# Side-chain replacements in a nanobody against a cupin barrel protein

A phenylalanine on one strand of the target lies beneath a run of hydrophobic residues in the starting nanobody's CDR2 loop. The target is a Cupin 2 conserved barrel domain protein from Caldicellulosiruptor.

Target sequence: MPKRNIKEEPVMFGDPGFSSWGIAYYKKGQKNIVERHTHDCDEYYFVLEGKLKVTSEDKEYILEKGDMLWTKMGDFHEIVEALEDTTMFWLEGPLMGKRRKGHQYEL

Starting nanobody (VHH): EVQLVESGGGLVQAGESLRLSCAASGSISDALLAGWYRQPPGKQREGVAAILIFGVPIYAESVKGRFAISKANAKNTVYLQMNSLRPEDTAVYYCKVFLNLRQYWGQGTQVTVSS

Nothing here is assayed; all structures and effects on binding are computed predictions. Numbering is sequential along each chain and follows no antibody scheme. Every replacement is in the binder, and each variant is built on and compared with the baseline, the best design so far.

## 1. I53Y

With I53Y introduced in CDR2, predicted affinity falls. I53 rests against target F46, L48 and F89, whereas the variant cannot be placed reliably. This hydrophobic patch may not accommodate a larger ring bearing a hydroxyl.

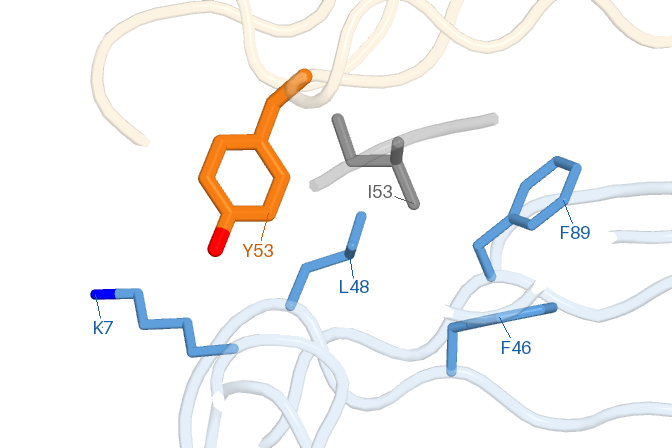
I53Y beside target F46, L48 and F89, with the old side chain gray, the new one orange and target residues blue. Throughout, dashed lines are the polar contacts of just the one model drawn; the text follows the consensus of the predictions, so the two can differ.

## 2. F54V

F54V is expected to make the nanobody a looser binder than the baseline. F54, in CDR2, contacts target F46 and G66, and with valine the binding geometry becomes uncertain. A short, branched side chain probably cannot cover the same surface.

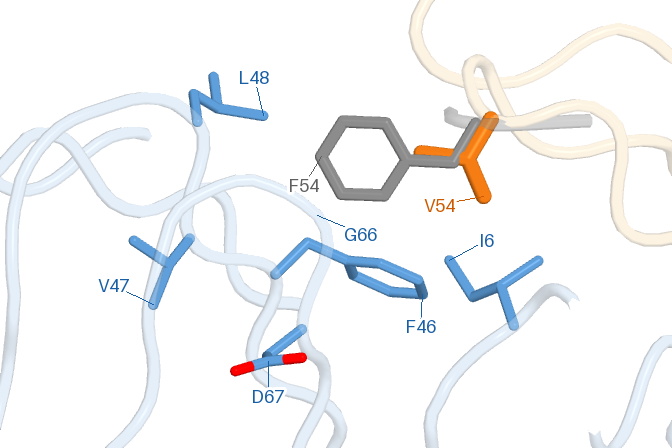
F54V laid onto the earlier design's pose, near target F46, L48 and G66.

## 3. F54M

Grafting F54M onto the baseline loosens its modelled grip. The ring that meets target F46 and G66 is again removed, and no dependable pose emerges. Methionine is long and nonpolar, so hydrophobicity alone seems a poor substitute for a flat aromatic face.

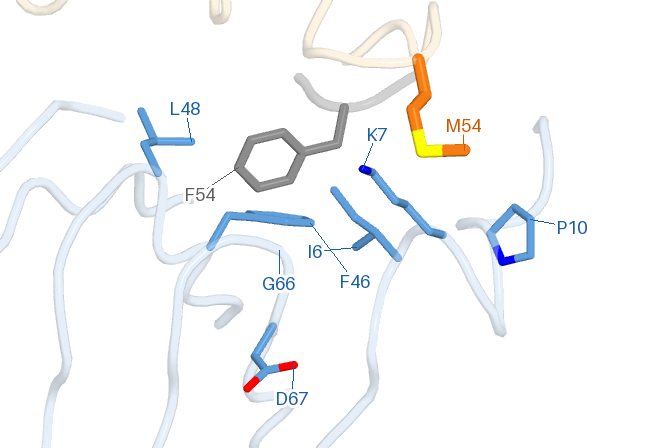
F54M with target I6, F46, L48 and G66.

## 4. L33Y

For L33Y in CDR1, predicted binding shows no clear shift. Tyrosine keeps leucine's contact with target F18 and hydrogen-bonds to the backbone of target P16, while binder Y37 gains a bond to the backbone of target F18. These bonds may only repay the cost of displacing water. L33 stays.

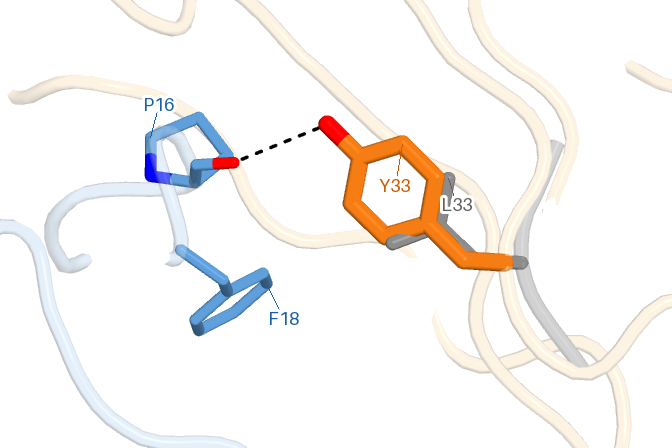
L33Y beside target P16 and F18.

## 5. I53P, F54W, V56F and F98L

With I53P, F54W, V56F and F98L introduced, predicted affinity rises sharply, and this variant becomes the baseline. P53 and the CDR3 residue L98 keep their predecessors' partners. W54 retains target F46 and G66 and extends to target V47, L48, K65 and D67. Where V56 meets only target M12, F56 also reaches target R4, N5, I6 and M68. Broader aromatic coverage is a plausible cause, although no single replacement can be credited.

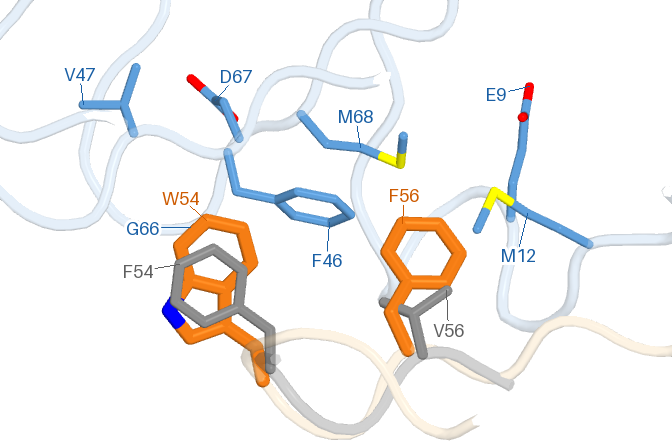
F54W and V56F among target M12, F46, V47, G66, D67 and M68.

## 6. P53I, F56P, L98F and L101Y

Together, P53I, F56P, L98F and L101Y are predicted to give a much looser binder. In the baseline, P53 and F56 cover the region around target F46 and M12, while L98 and L101 lie against target W21. The variant has no trustworthy placement. Positions 53 and 98 merely regain their starting residues, which casts suspicion on the other replacements without separating them.

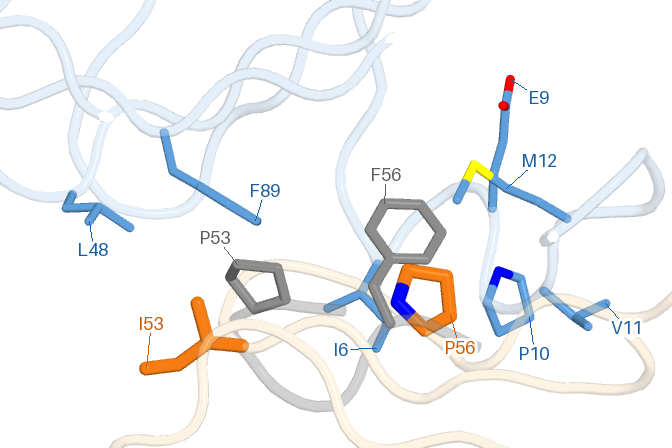
F56P and P53I laid onto the earlier design's pose, near target I6, M12, L48 and F89.

## 7. L98I

Grafting L98I onto the baseline improves its modelled grip, and the replacement is carried forward. Leucine touches target W21 and F89; isoleucine here touches only the tryptophan, to which binder Q103 gains a hydrogen bond. Branching closer to the backbone may settle CDR3 more favorably against that ring.

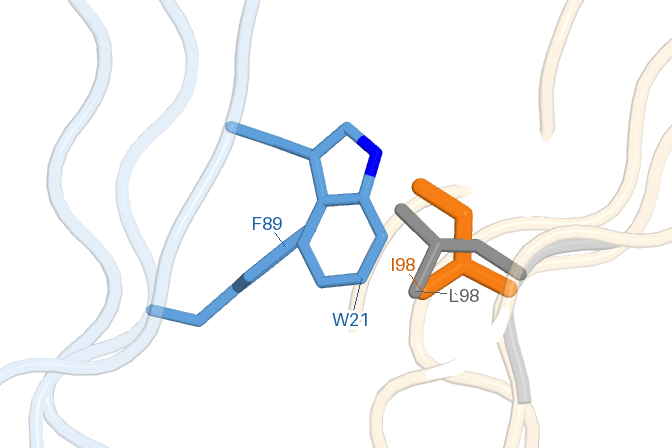
L98I with target W21 and F89.

## 8. L32V, L33M, L52T and I98S

For L32V, L33M, L52T and I98S combined, predicted binding moves steeply downward. The nanobody adopts a different pose. Position 32 leaves target L48 and F89, and position 98 leaves target W21, both moving to target I23. M33 trades target F18 for target W21, G22, I23 and F89. T52 meets target F89 instead of leucine's partners, target F18, F46 and L91. Smaller, partly polar side chains probably fail to hold the original hydrophobic fit.

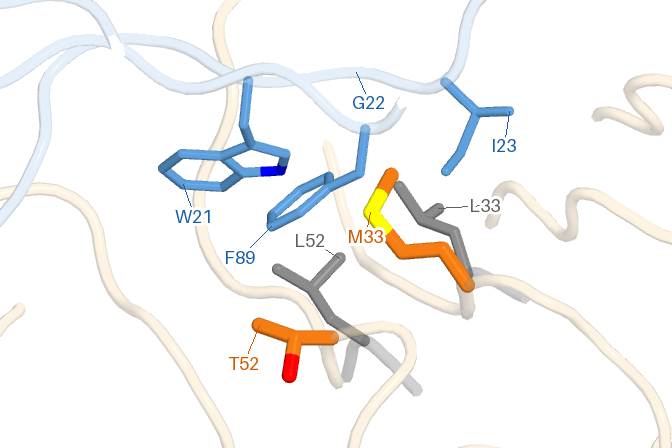
L33M and L52T near target W21, G22, I23 and F89, with the old binder laid onto the new pose.

## 9. W54Y, I98F, L101Y and Q103D

With W54Y, I98F, L101Y and Q103D introduced, computed affinity falls. Y54 hydrogen-bonds to the backbone of target V47 and G66 but gives up target F46, K65 and D67. F98 and Y101 keep target W21 and I23, respectively, while D103 loses glutamine's bond to target W21. The new polar contacts apparently do not offset the losses.

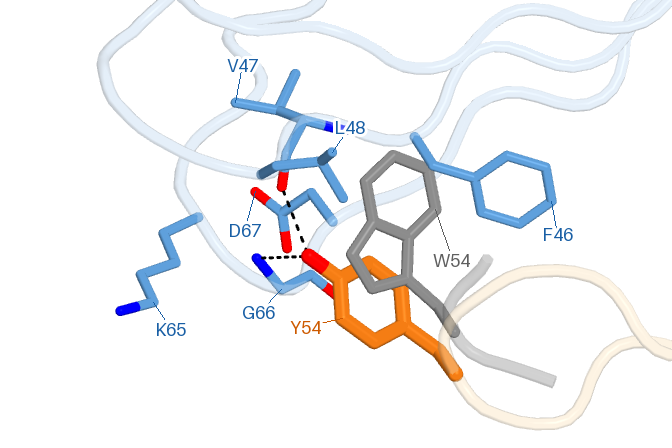
W54Y near target F46, V47, L48 and G66, with the old binder laid onto the new pose.

## 10. F56P

F56P alone is predicted to make a far looser binder. The ring spanning target R4, N5, I6, M12 and M68 is gone, and the complex is no longer modelled with confidence. Proline may also distort the adjoining binder strand, which pairs with the target's backbone. This replacement could suffice to explain variant 6.

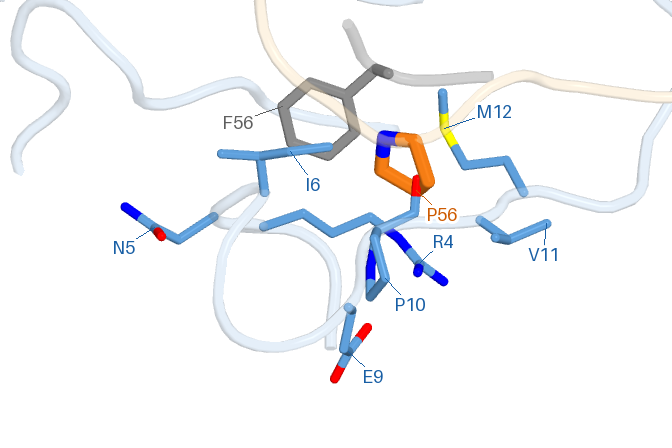
F56P laid onto the earlier design's pose, beside target R4, N5, I6 and M12.

## 11. I58L

Grafting I58L onto the baseline leaves its predicted grip essentially unchanged, so I58 remains. This CDR2 isoleucine contacts target M12, F18 and Y44, and leucine adds target F13, G14 and P16. Elsewhere, binder L33 gains target L91 and binder P53 loses target L48. The site seems to accept either isomer.

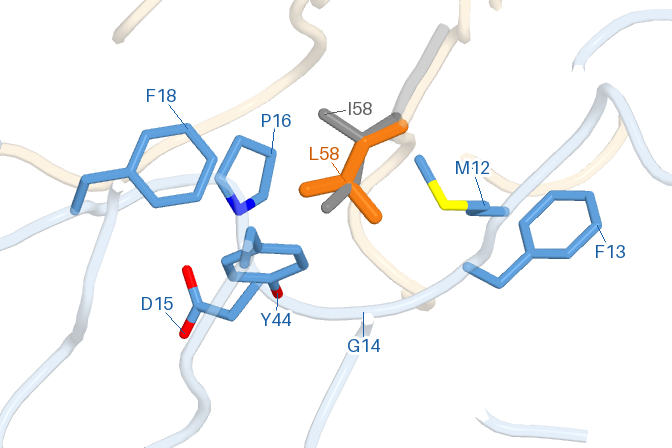
I58L among target M12, F13, G14, P16, F18 and Y44.

## 12. I58Y

For I58Y, computed binding stays about level, and the baseline stands. Tyrosine keeps isoleucine's partners, spreads along target F13 through P16 and reaches target W70. It also hydrogen-bonds to target Y44 and the backbone of target D15. The richer contacts do not explain the flat outcome, though burying a hydroxyl may carry an offsetting cost.

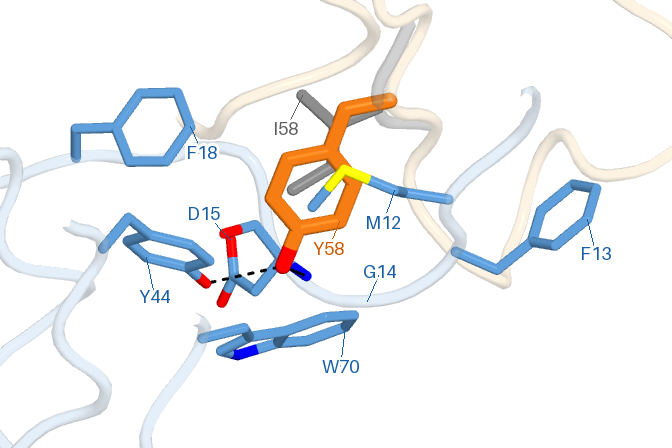
I58Y with target M12, D15, F18, Y44 and W70.

## 13. L32N, P53I, W54L and Y59F

With L32N, P53I, W54L and Y59F introduced, predicted affinity drops sharply. In the baseline, L32, P53 and W54 surround target L48, and Y59 lies on target V11 and F13. The variant's own contacts are too uncertain to read. A polar residue at 32 and the missing ring at 54 are plausible liabilities, but neither is isolated.

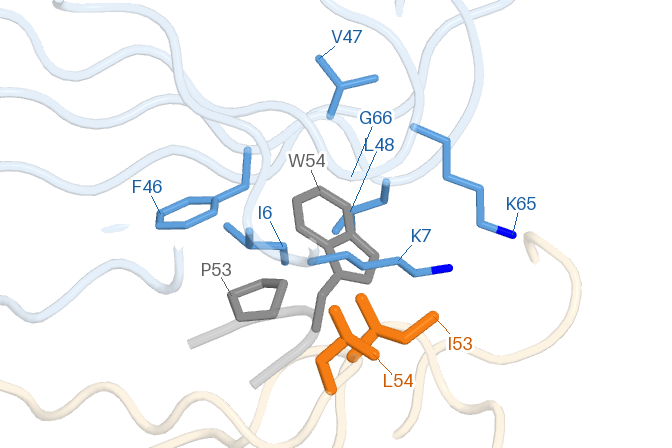
W54L and P53I near target F46, V47, L48 and G66.

## 14. P57K

P57K in CDR2 is expected to make a tighter binder, and it joins the baseline. Proline rests on target P10 and V11 and shares a backbone hydrogen bond with target M12. Lysine keeps that bond and adds another to the backbone of target P10, while binder E61 gains one with target G14. The benefit probably comes from the backbone NH, which proline lacks and which lets the strand pairing extend.

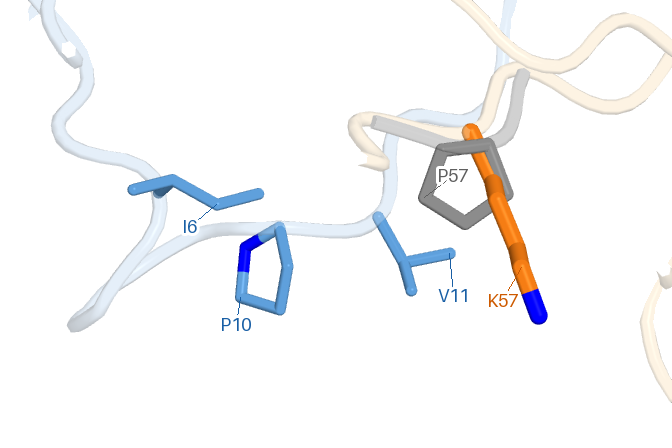
P57K beside target I6, P10 and V11.

## 15. F56A

Grafting F56A onto the baseline loosens its computed grip. Phenylalanine now touches target R4, N5, I6, P10, M12, F46 and M68, of which alanine retains only I6. Binder L33 also loses target L91, and binder W54 loses target D67. Since alanine imposes none of proline's backbone restrictions, the ring itself appears to matter.

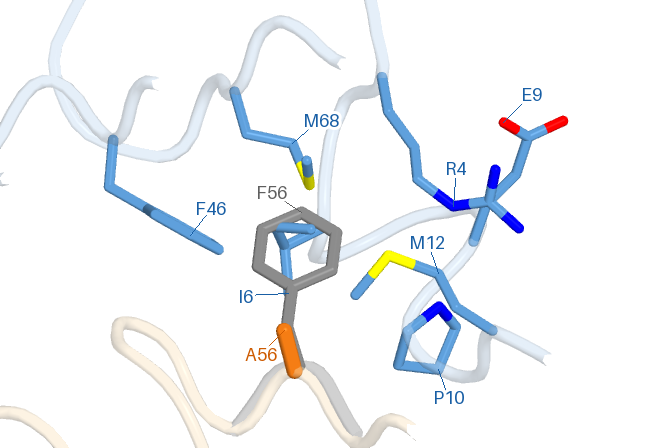
F56A among target R4, I6, P10, M12, F46 and M68.

## 16. K57E

For K57E, predicted binding moves in neither direction appreciably, and K57 is kept. Glutamate makes the same backbone bonds with target P10 and M12, and binder I58 regains contact with target F18. Tolerance of a charge reversal supports the inference that this position works through its main chain.

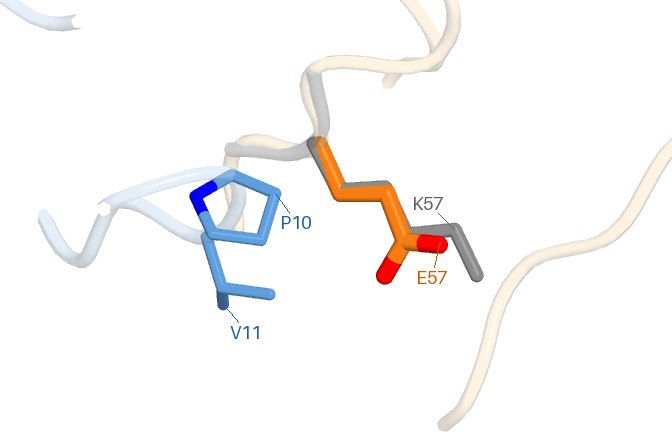
K57E with target P10 and V11.

## 17. R102F

With R102F introduced in CDR3, modelled affinity falls. Both side chains only graze target W21, so local contacts do not explain the decline. Farther away, binder Y37 gains target G17, but binder L33 loses target L91 and binder E61 loses its backbone bond with target G14, suggesting an indirect effect.

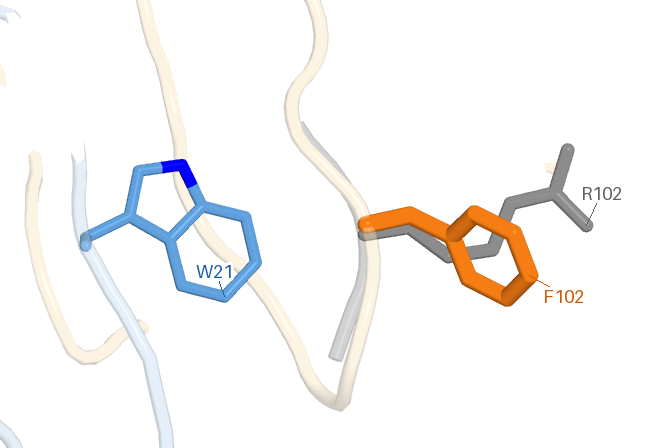
R102F beside target W21.

## 18. L32M, A50M, F56L and K57L

L32M, A50M, F56L and K57L together are predicted to give a much looser binder. M32 keeps target L48 and F89. M50 presses against target P16 and F18, which alanine scarcely reaches, and binder Y37 loses its bond to target P16. L56 covers a smaller patch than phenylalanine, comprising target I6, F13 and F46, and L57 lacks lysine's backbone bonds. Leucine still has a backbone NH, so the combined replacements may displace the strand.

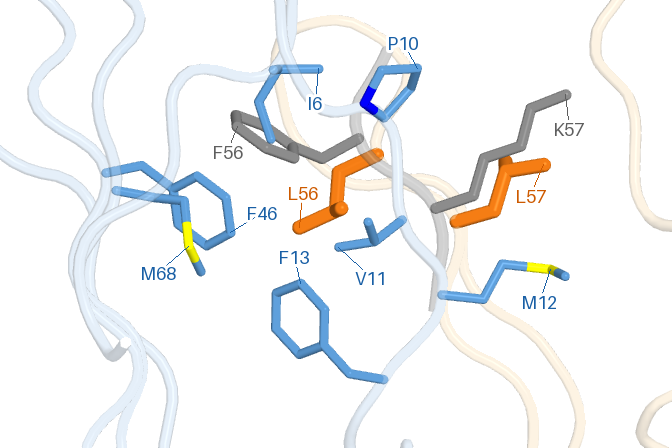
F56L and K57L near target I6, P10, V11, M12, F13 and F46.

## The final design and what the target wants

The best design is variant 14, which carries I53P, F54W, V56F, P57K and F98I relative to the start. It is predicted to bind far better than the starting nanobody, and its interface is modelled with confidence.

Final sequence: EVQLVESGGGLVQAGESLRLSCAASGSISDALLAGWYRQPPGKQREGVAAILPWGFKIYAESVKGRFAISKANAKNTVYLQMNSLRPEDTAVYYCKVILNLRQYWGQGTQVTVSS

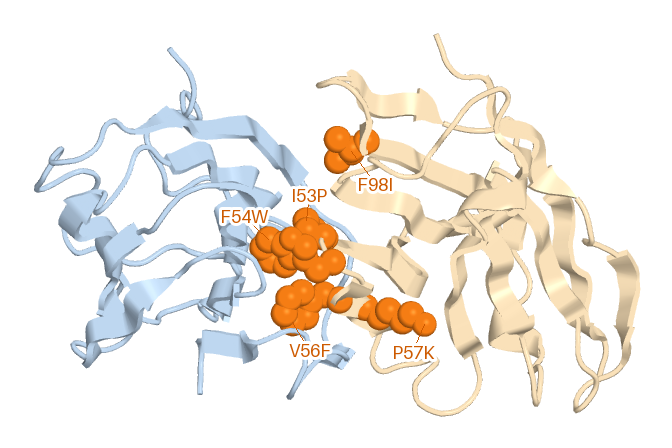
The whole final complex, with the target pale blue, the binder pale orange and side chains that differ from the start as orange spheres.

The predictions favor a CDR2 that covers the hydrophobic surface around target F46 with large aromatics. Tryptophan at binder position 54 reaches toward target K65 through D67, and phenylalanine at 56 lies against target I6, M12 and M68. Beside them, the nonpolar binder residues L32, L33, L52 and P53 cover target F18, L48, F89 and L91.

They also favor backbone pairing of binder positions 57, 59 and 61 with target P10, M12 and G14. Position 57 appears to need a free NH, with lysine and glutamate serving about equally. In CDR3, the preferred arrangement has isoleucine at 98 against target W21 and glutamine at 103 hydrogen-bonded to it. Binder positions 33 and 58 tolerate tyrosine without clear predicted benefit.

The predictions argue against tyrosine at binder position 53, valine or methionine at 54, alanine and especially proline at 56, proline at 57 and phenylalanine at 102. Smaller or polar residues at 32, 52 and 98 also look unfavorable, although that evidence comes only from combined replacements.